A nanobody against the excisionase of Niabella

The starting design is a 122-residue nanobody modelled against a largely helical surface of the Niabella excisionase, which it meets with all three CDRs and part of its framework. Every structure here is computed, and every statement about binding is inferred from those structures, with nothing measured.

The target, possibly one domain of the protein: MNPAKPYTLVMIPAEEWQALKDQLQQIREELRHQREQYKEPGITADYILASVFMKAVDIKKSKLYELIAENKIKTVKKSRHLYVLATEVKRYFTDPDIR

The starting nanobody: QVQLVESGGGLVQAGGSLRLSCAASGRILRPYMNGWFRQAPGKERDIVAAIFNDDGDTYYADSVKGRFTISRDNAKNTVYLQMNSLKPEDTAVYYCNAVLVSLIYGEYYPSWGQGTQVTVSS

Computed backbone of the complex, before any changes:
Amino acid sequence: MNPAKPYTLVMIPAEEWQALKDQLQQIREELRHQREQYKEPGITADYILASVFMKAVDIKKSKLYELIAENKIKTVKKSRHLYVLATEVKRYFTDPDIR
Amino acid sequence: QVQLVESGGGLVQAGGSLRLSCAASGRILRPYMNGWFRQAPGKERDIVAAIFNDDGDTYYADSVKGRFTISRDNAKNTVYLQMNSLKPEDTAVYYCNAVLVSLIYGEYYPSWGQGTQVTVSS
């Protein structure tokens, strides 16, 4: 093989090349599955699971339900899951009336 | 899985300064929010400071305003807490946390460090 050409030629054993292609295909399939789940009906990118919210602001379930009962955070229940707007994380800390 | 590792804690005299660091390792994720919390002996863990990636806005607990500064170095994926004019009541275990967003999946992930001890002697 002549490396003096304007293009660089890289020689890889066929088994290693096939393994790389399989790995790329697996990554593409994983990305497609995640996009399908991300676009589930009624869920937007701006909503996070209530469990994520609780961990982010460091509260327990009793405090979460207190906030909901006092109408201090907005939640959406969809398909057996409770969601909170992602922006509520910031508002929880910056709004003195919410805590 | 993303791991947060705190460093920079230790023993310091009242009036002194410390700088805490929180480095993210593992998968590269974008932060939505970074925060510092602390837990003093016999007390519940509570917020100290937070920084939000969307507009750079910050929050400080009243007890630390003017003395502590949170900042983020996006190139190093590291969050800092500069603590000046330290008081004995600042003695606590300091925890960093984050709400991270996957670049590939668009999902939000909370993560917590394991804590670093800060002790301020009088």

Residues are numbered sequentially along each chain, not by an antibody scheme. On one side, binder Tyr32 sits on target Ala86, binder Phe52 on target Val89 and Lys90, and binder Met33, Ile47 and Tyr59 around target Phe93. Binder Asp55 and Asp57 both form salt bridges with target Lys90. On the other side, binder Phe37, Arg45, Asn97, Val99, Pro110 and Trp112 cover the target's stretch from Val52 to Asp58. Binder Tyr108 spans target Ile48 and Ala86, while binder Ile104 and Tyr105 reach out to target Leu31.

The first design carries p.Phe52Tyr in CDR2, and its predicted affinity for the target is reduced. The phenylalanine lies against target Val89 and Lys90, whereas the tyrosine variant cannot be placed reliably. Only a hydroxyl has been added, so the likely trouble is a polar tip that finds too little room or no partner.

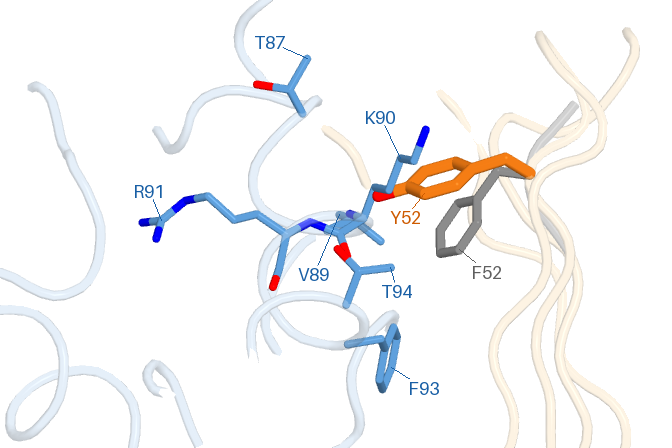
The change p.Phe52Tyr near target Val89, Lys90 and Phe93, with the old side chain gray, the new one orange and target residues blue. These views use one predicted model apiece and draw its polar contacts as dashes; only those that persist from model to model count as bonds in the text.

What p.Tyr32Phe in CDR1 does, basically, is leave predicted binding as it was. The tyrosine rests on target Ala86 and hydrogen bonds to its backbone. Phenylalanine gives up that bond but, in a shifted pose, touches target Val89 as well as Ala86. The hydroxyl looks dispensable, though with nothing gained the starting design stays.

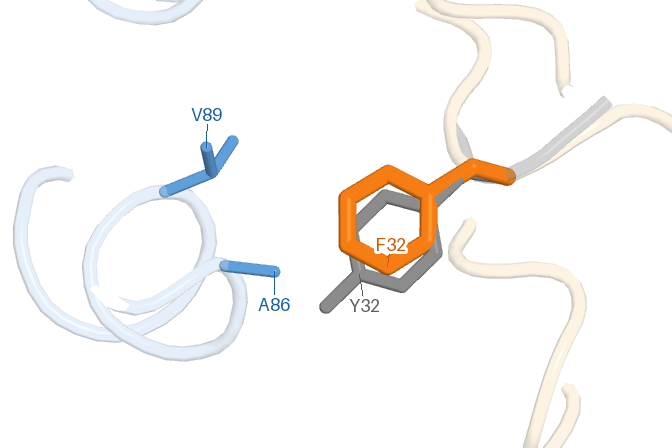
The change p.Tyr32Phe beside target Ala86 and Val89.

As a variant of the starting design, p.Tyr32Glu is predicted to be a weaker binder. The ring that covers target Ala86 is gone, and no trustworthy pose emerges. Since phenylalanine is tolerated, this spot probably needs apolar packing, which a carboxylate supplies poorly.

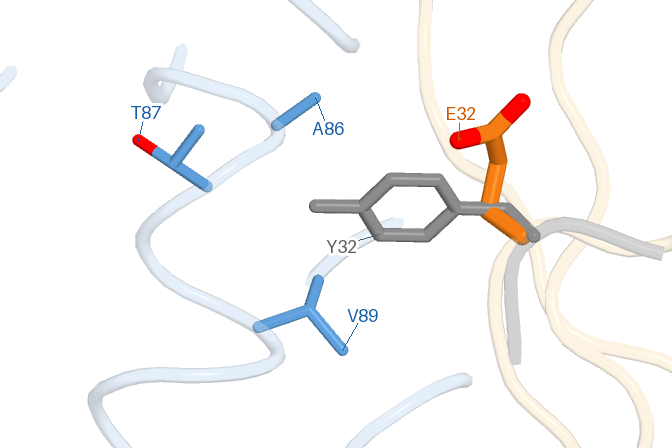
The change p.Tyr32Glu with target Ala86, Thr87 and Val89.

After p.Tyr105Arg in CDR3, predicted affinity is essentially unchanged. The tyrosine leans on target Leu31 and Gln34; with arginine the pose moves and the side chain only grazes target Arg35. Losing that packing at no evident cost suggests it contributes little. Tyr105 is retained.

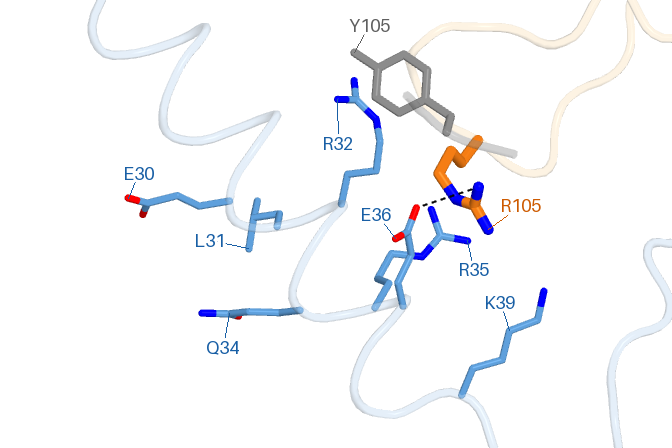
The change p.Tyr105Arg near target Leu31, Gln34 and Arg35.

The effect of p.Tyr108Val, also in CDR3, is to reduce predicted binding. The tyrosine bridges target Ile48 and Ala86, and with valine the model settles on no convincing arrangement. A short, branched side chain presumably cannot cover the same surface.

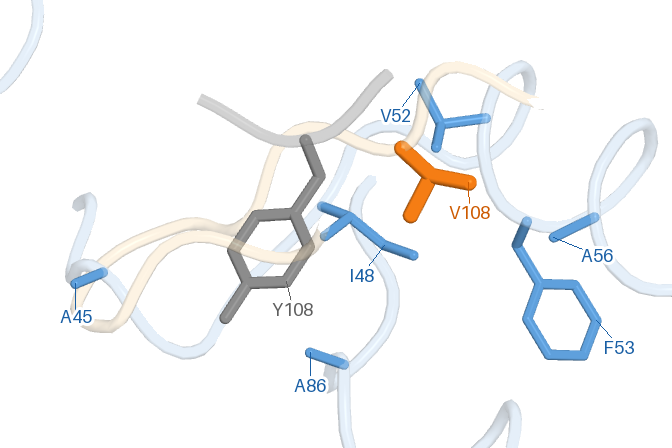
The change p.Tyr108Val with target Ile48, Val52 and Ala86.

Made from the starting design, p.Phe52Trp is predicted to be a far stronger binder. Tryptophan keeps the contacts with target Val89 and Lys90 and extends to target Phe93. The pose adjusts, and binder Asp57 stops packing against target Lys90, although their salt bridge survives. The broader indole seems to fill this patch of helix better while remaining mostly apolar, without tyrosine's projecting hydroxyl. This becomes the best design so far.

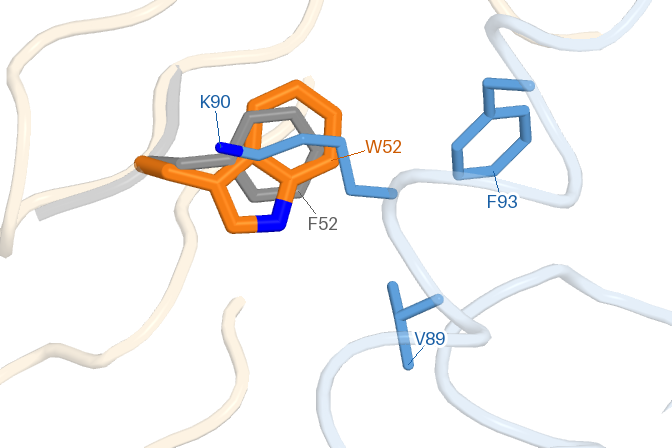
The change p.Phe52Trp against target Val89, Lys90 and Phe93.

With Trp52 in place, predicted affinity after p.Tyr108Ile is sharply reduced. In this background the tyrosine touches target Asp46, Ile48 and Ala86 and hydrogen bonds to that aspartate. The isoleucine variant has no dependable pose. As with valine, hydrophobicity alone appears to be no substitute for a long, flat ring.

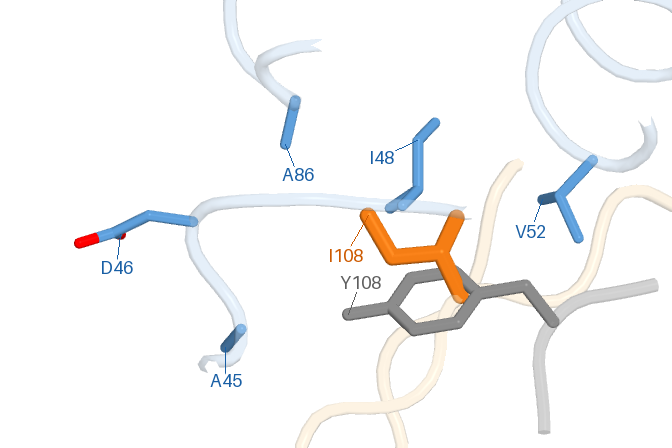
The change p.Tyr108Ile near target Asp46, Ile48 and Ala86.

What p.Trp52Gln does is cut predicted binding severely. The indole that lies across target Val89, Lys90 and Phe93 gives way to a flexible amide, and the complex can no longer be modelled with confidence. That fits a site favoring a broad apolar face, and Trp52 stays.

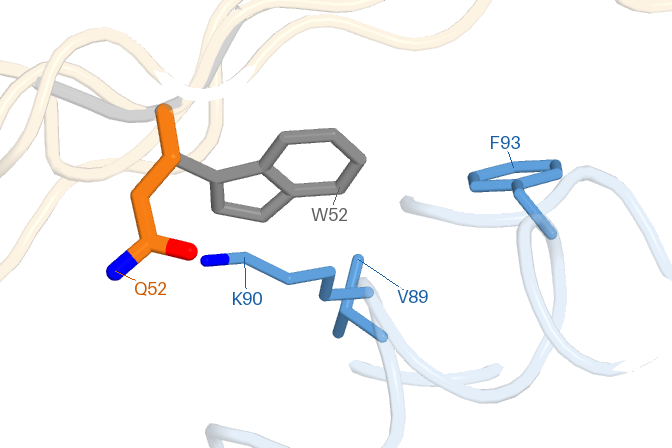
The change p.Trp52Gln with target Val89, Lys90 and Phe93.

As a variant of the best design so far, p.Pro110Ala in CDR3 is a stronger predicted binder. Proline sits on target Val52 and Lys55. In a shifted pose, alanine sits on target Lys55 and Ala56 and makes a backbone hydrogen bond to that lysine. Replacing proline frees a backbone NH and relaxes the loop's geometry, which may account for the gain.

The neighbors rearrange too. Binder Tyr108 trades its packing and hydrogen bond at target Asp46 for target Ala45 and its backbone, binder Ile104 picks up target Leu31, and binder Phe37 leaves target Asp58. Ala110 is carried forward with Trp52.

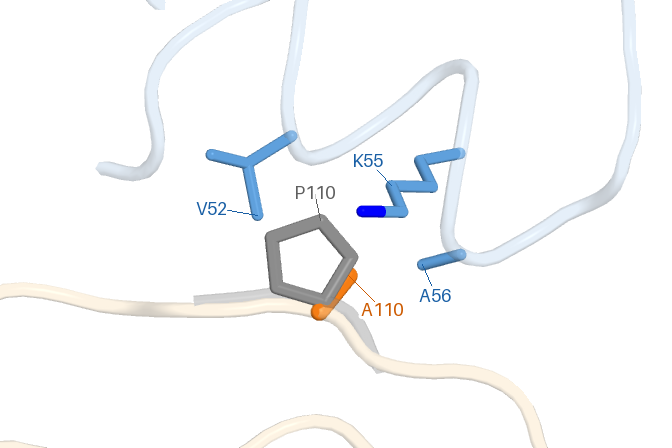
The change p.Pro110Ala beside target Val52, Lys55 and Ala56.

Predicted affinity after p.Tyr109Lys is reduced. Both the old and the new side chain merely brush target Val52, so the contacts do not explain the loss. Tyr109 is kept.

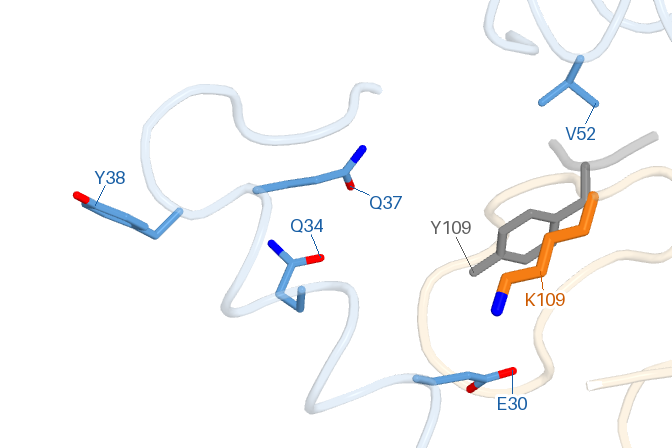
The change p.Tyr109Lys near target Gln37, Tyr38 and Val52.

What p.Tyr108Trp does is leave predicted binding about where it was. Tryptophan preserves the hydrogen bond to the backbone of target Ala45 and the packing against target Ala45, Ile48 and Ala86, dropping only target Tyr47. Another large aromatic can apparently do the same job, but it is not adopted.

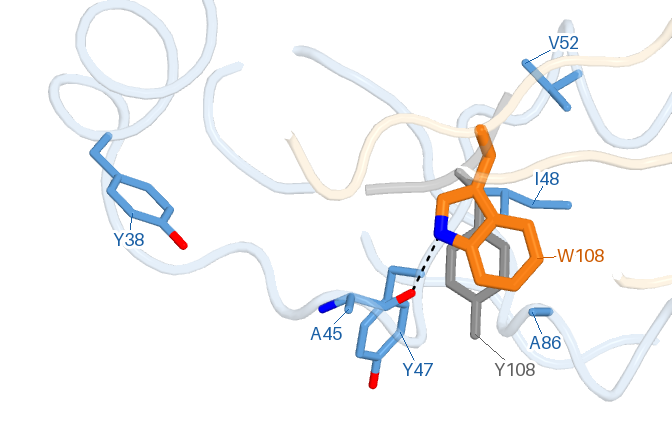
The change p.Tyr108Trp with target Ala45, Tyr47, Ile48 and Ala86.

Set against the best design so far, p.Tyr108Leu is expected to be a much weaker binder. Leucine still touches target Ala45 and Ile48, but loses the hydrogen bond and the contacts with target Tyr47 and Ala86. Binder Phe37 regains target Asp58, which does not make up the difference. Here we can see what the aliphatic residues probably lack: the reach to hold target Ile48 and Ala86 at once.

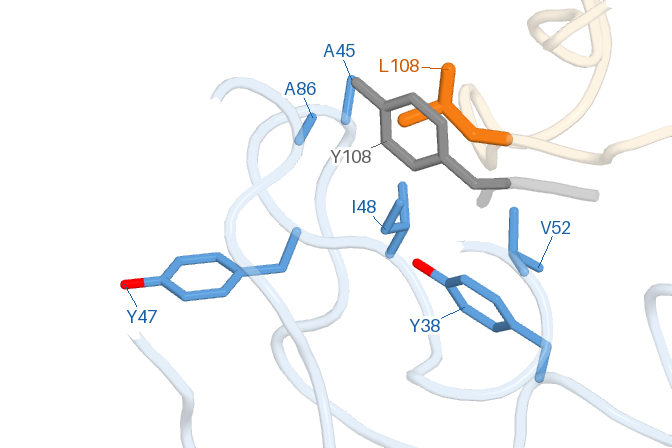
The change p.Tyr108Leu with target Ala45, Tyr47, Ile48 and Ala86.

After p.Ala110Trp, computed affinity falls steeply. Alanine lies close against target Lys55 and Ala56, and the tryptophan variant yields no credible pose. An indole is probably too bulky where the binder's backbone comes this near the helix.

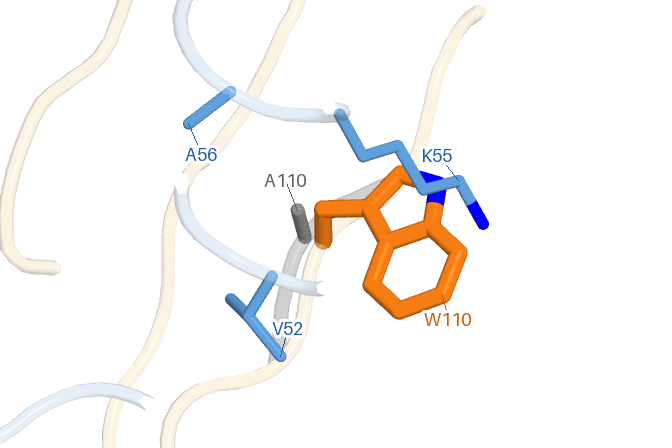
The change p.Ala110Trp beside target Val52, Lys55 and Ala56.

What p.Val99Leu in CDR3 does, basically, is boost predicted binding. Both residues rest on target Ala56, but the pose moves with the longer one. Binder Phe37 recovers target Asp58, and binder Tyr108 again packs against and hydrogen bonds to target Asp46, releasing the backbone of target Ala45. Binder Tyr32 loses its hydrogen bond to target Ala86, and binder Ile104 leaves target Leu31. Leucine may seat the whole interface better, though no single contact accounts for that. It joins Trp52 and Ala110 in the best design so far.

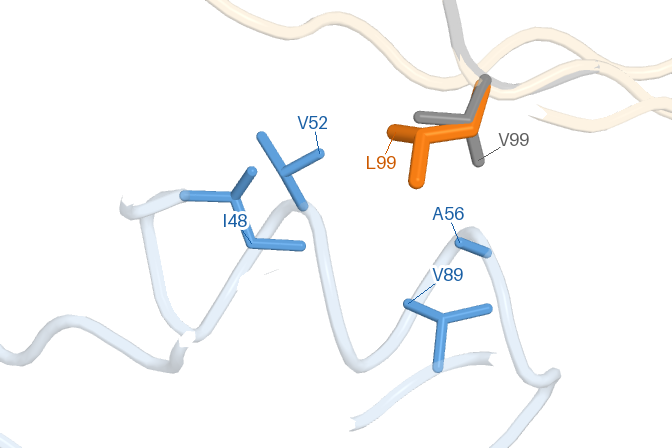
The change p.Val99Leu among target Ile48, Val52, Ala56 and Val89.

Made again in this Leu99 background, p.Tyr108Trp is predicted to be about as effective a binder. Tryptophan covers target Asp46, Ile48 and Ala86 just as tyrosine does, but lacks the hydrogen bond to the aspartate. This suggests that the aromatic surface matters more than the bond. Tyr108 remains.

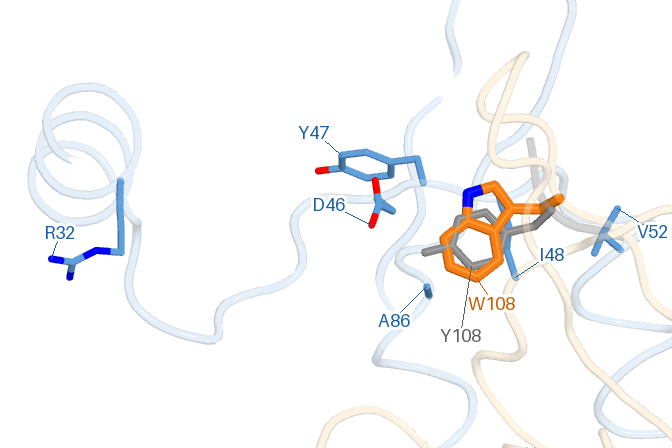
The change p.Tyr108Trp near target Asp46, Ile48 and Ala86.

Predicted affinity after p.Tyr59Phe in CDR2 is about the same. The pose shifts and the hydrogen bond to target Arg99 disappears, while the ring stays against target Phe93 and Thr94. This hydroxyl also seems to add little, and the change is not carried forward.

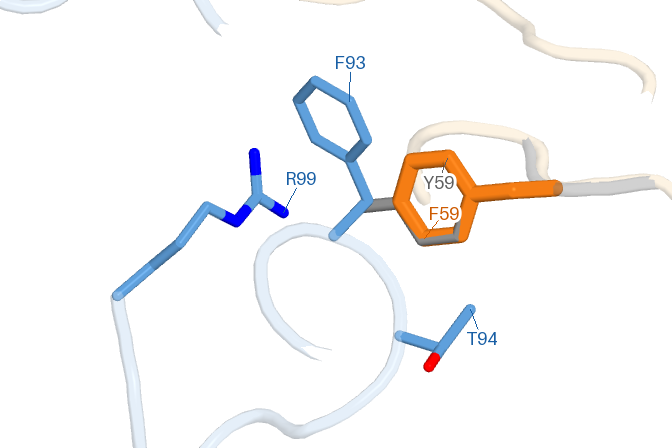
The change p.Tyr59Phe with target Phe93, Thr94 and Arg99.

The best design overall is p.Phe52Trp + p.Val99Leu + p.Pro110Ala. It is predicted to bind far better than the starting nanobody, and its interface is modelled with confidence.

Its sequence: QVQLVESGGGLVQAGGSLRLSCAASGRILRPYMNGWFRQAPGKERDIVAAIWNDDGDTYYADSVKGRFTISRDNAKNTVYLQMNSLKPEDTAVYYCNALLVSLIYGEYYASWGQGTQVTVSS

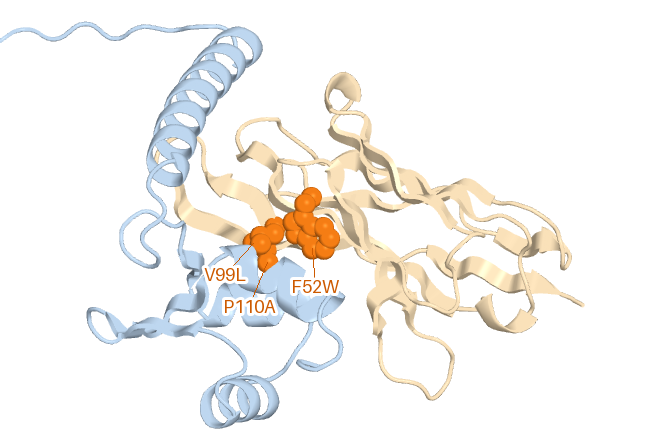
The whole final complex, with the target pale blue, the binder pale orange and the side chains of binder Trp52, Leu99 and Ala110 as orange spheres.

What the predictions favor against this target is broad aromatic packing together with a close fit on two helical patches. Binder position 52 does best with tryptophan across target Val89, Lys90 and Phe93, and position 108 needs a large aromatic, tyrosine or tryptophan, spanning target Ile48 and Ala86. At target Lys55 and Ala56, the models prefer leucine at binder position 99 and a small residue with an available backbone NH, alanine, at 110. Salt bridges surround this core, from binder Asp55 and Asp57 to target Lys90, binder Arg45 to target Asp58, and binder Asp46 to target Arg99, although no design tests them.

The hydroxyls of binder Tyr32 and Tyr59 and the ring of Tyr105 appear optional. The things to avoid in the binder, on these predictions, are tyrosine or glutamine at 52, glutamate at 32, aliphatic side chains at 108, lysine at 109 and anything as bulky as tryptophan at 110.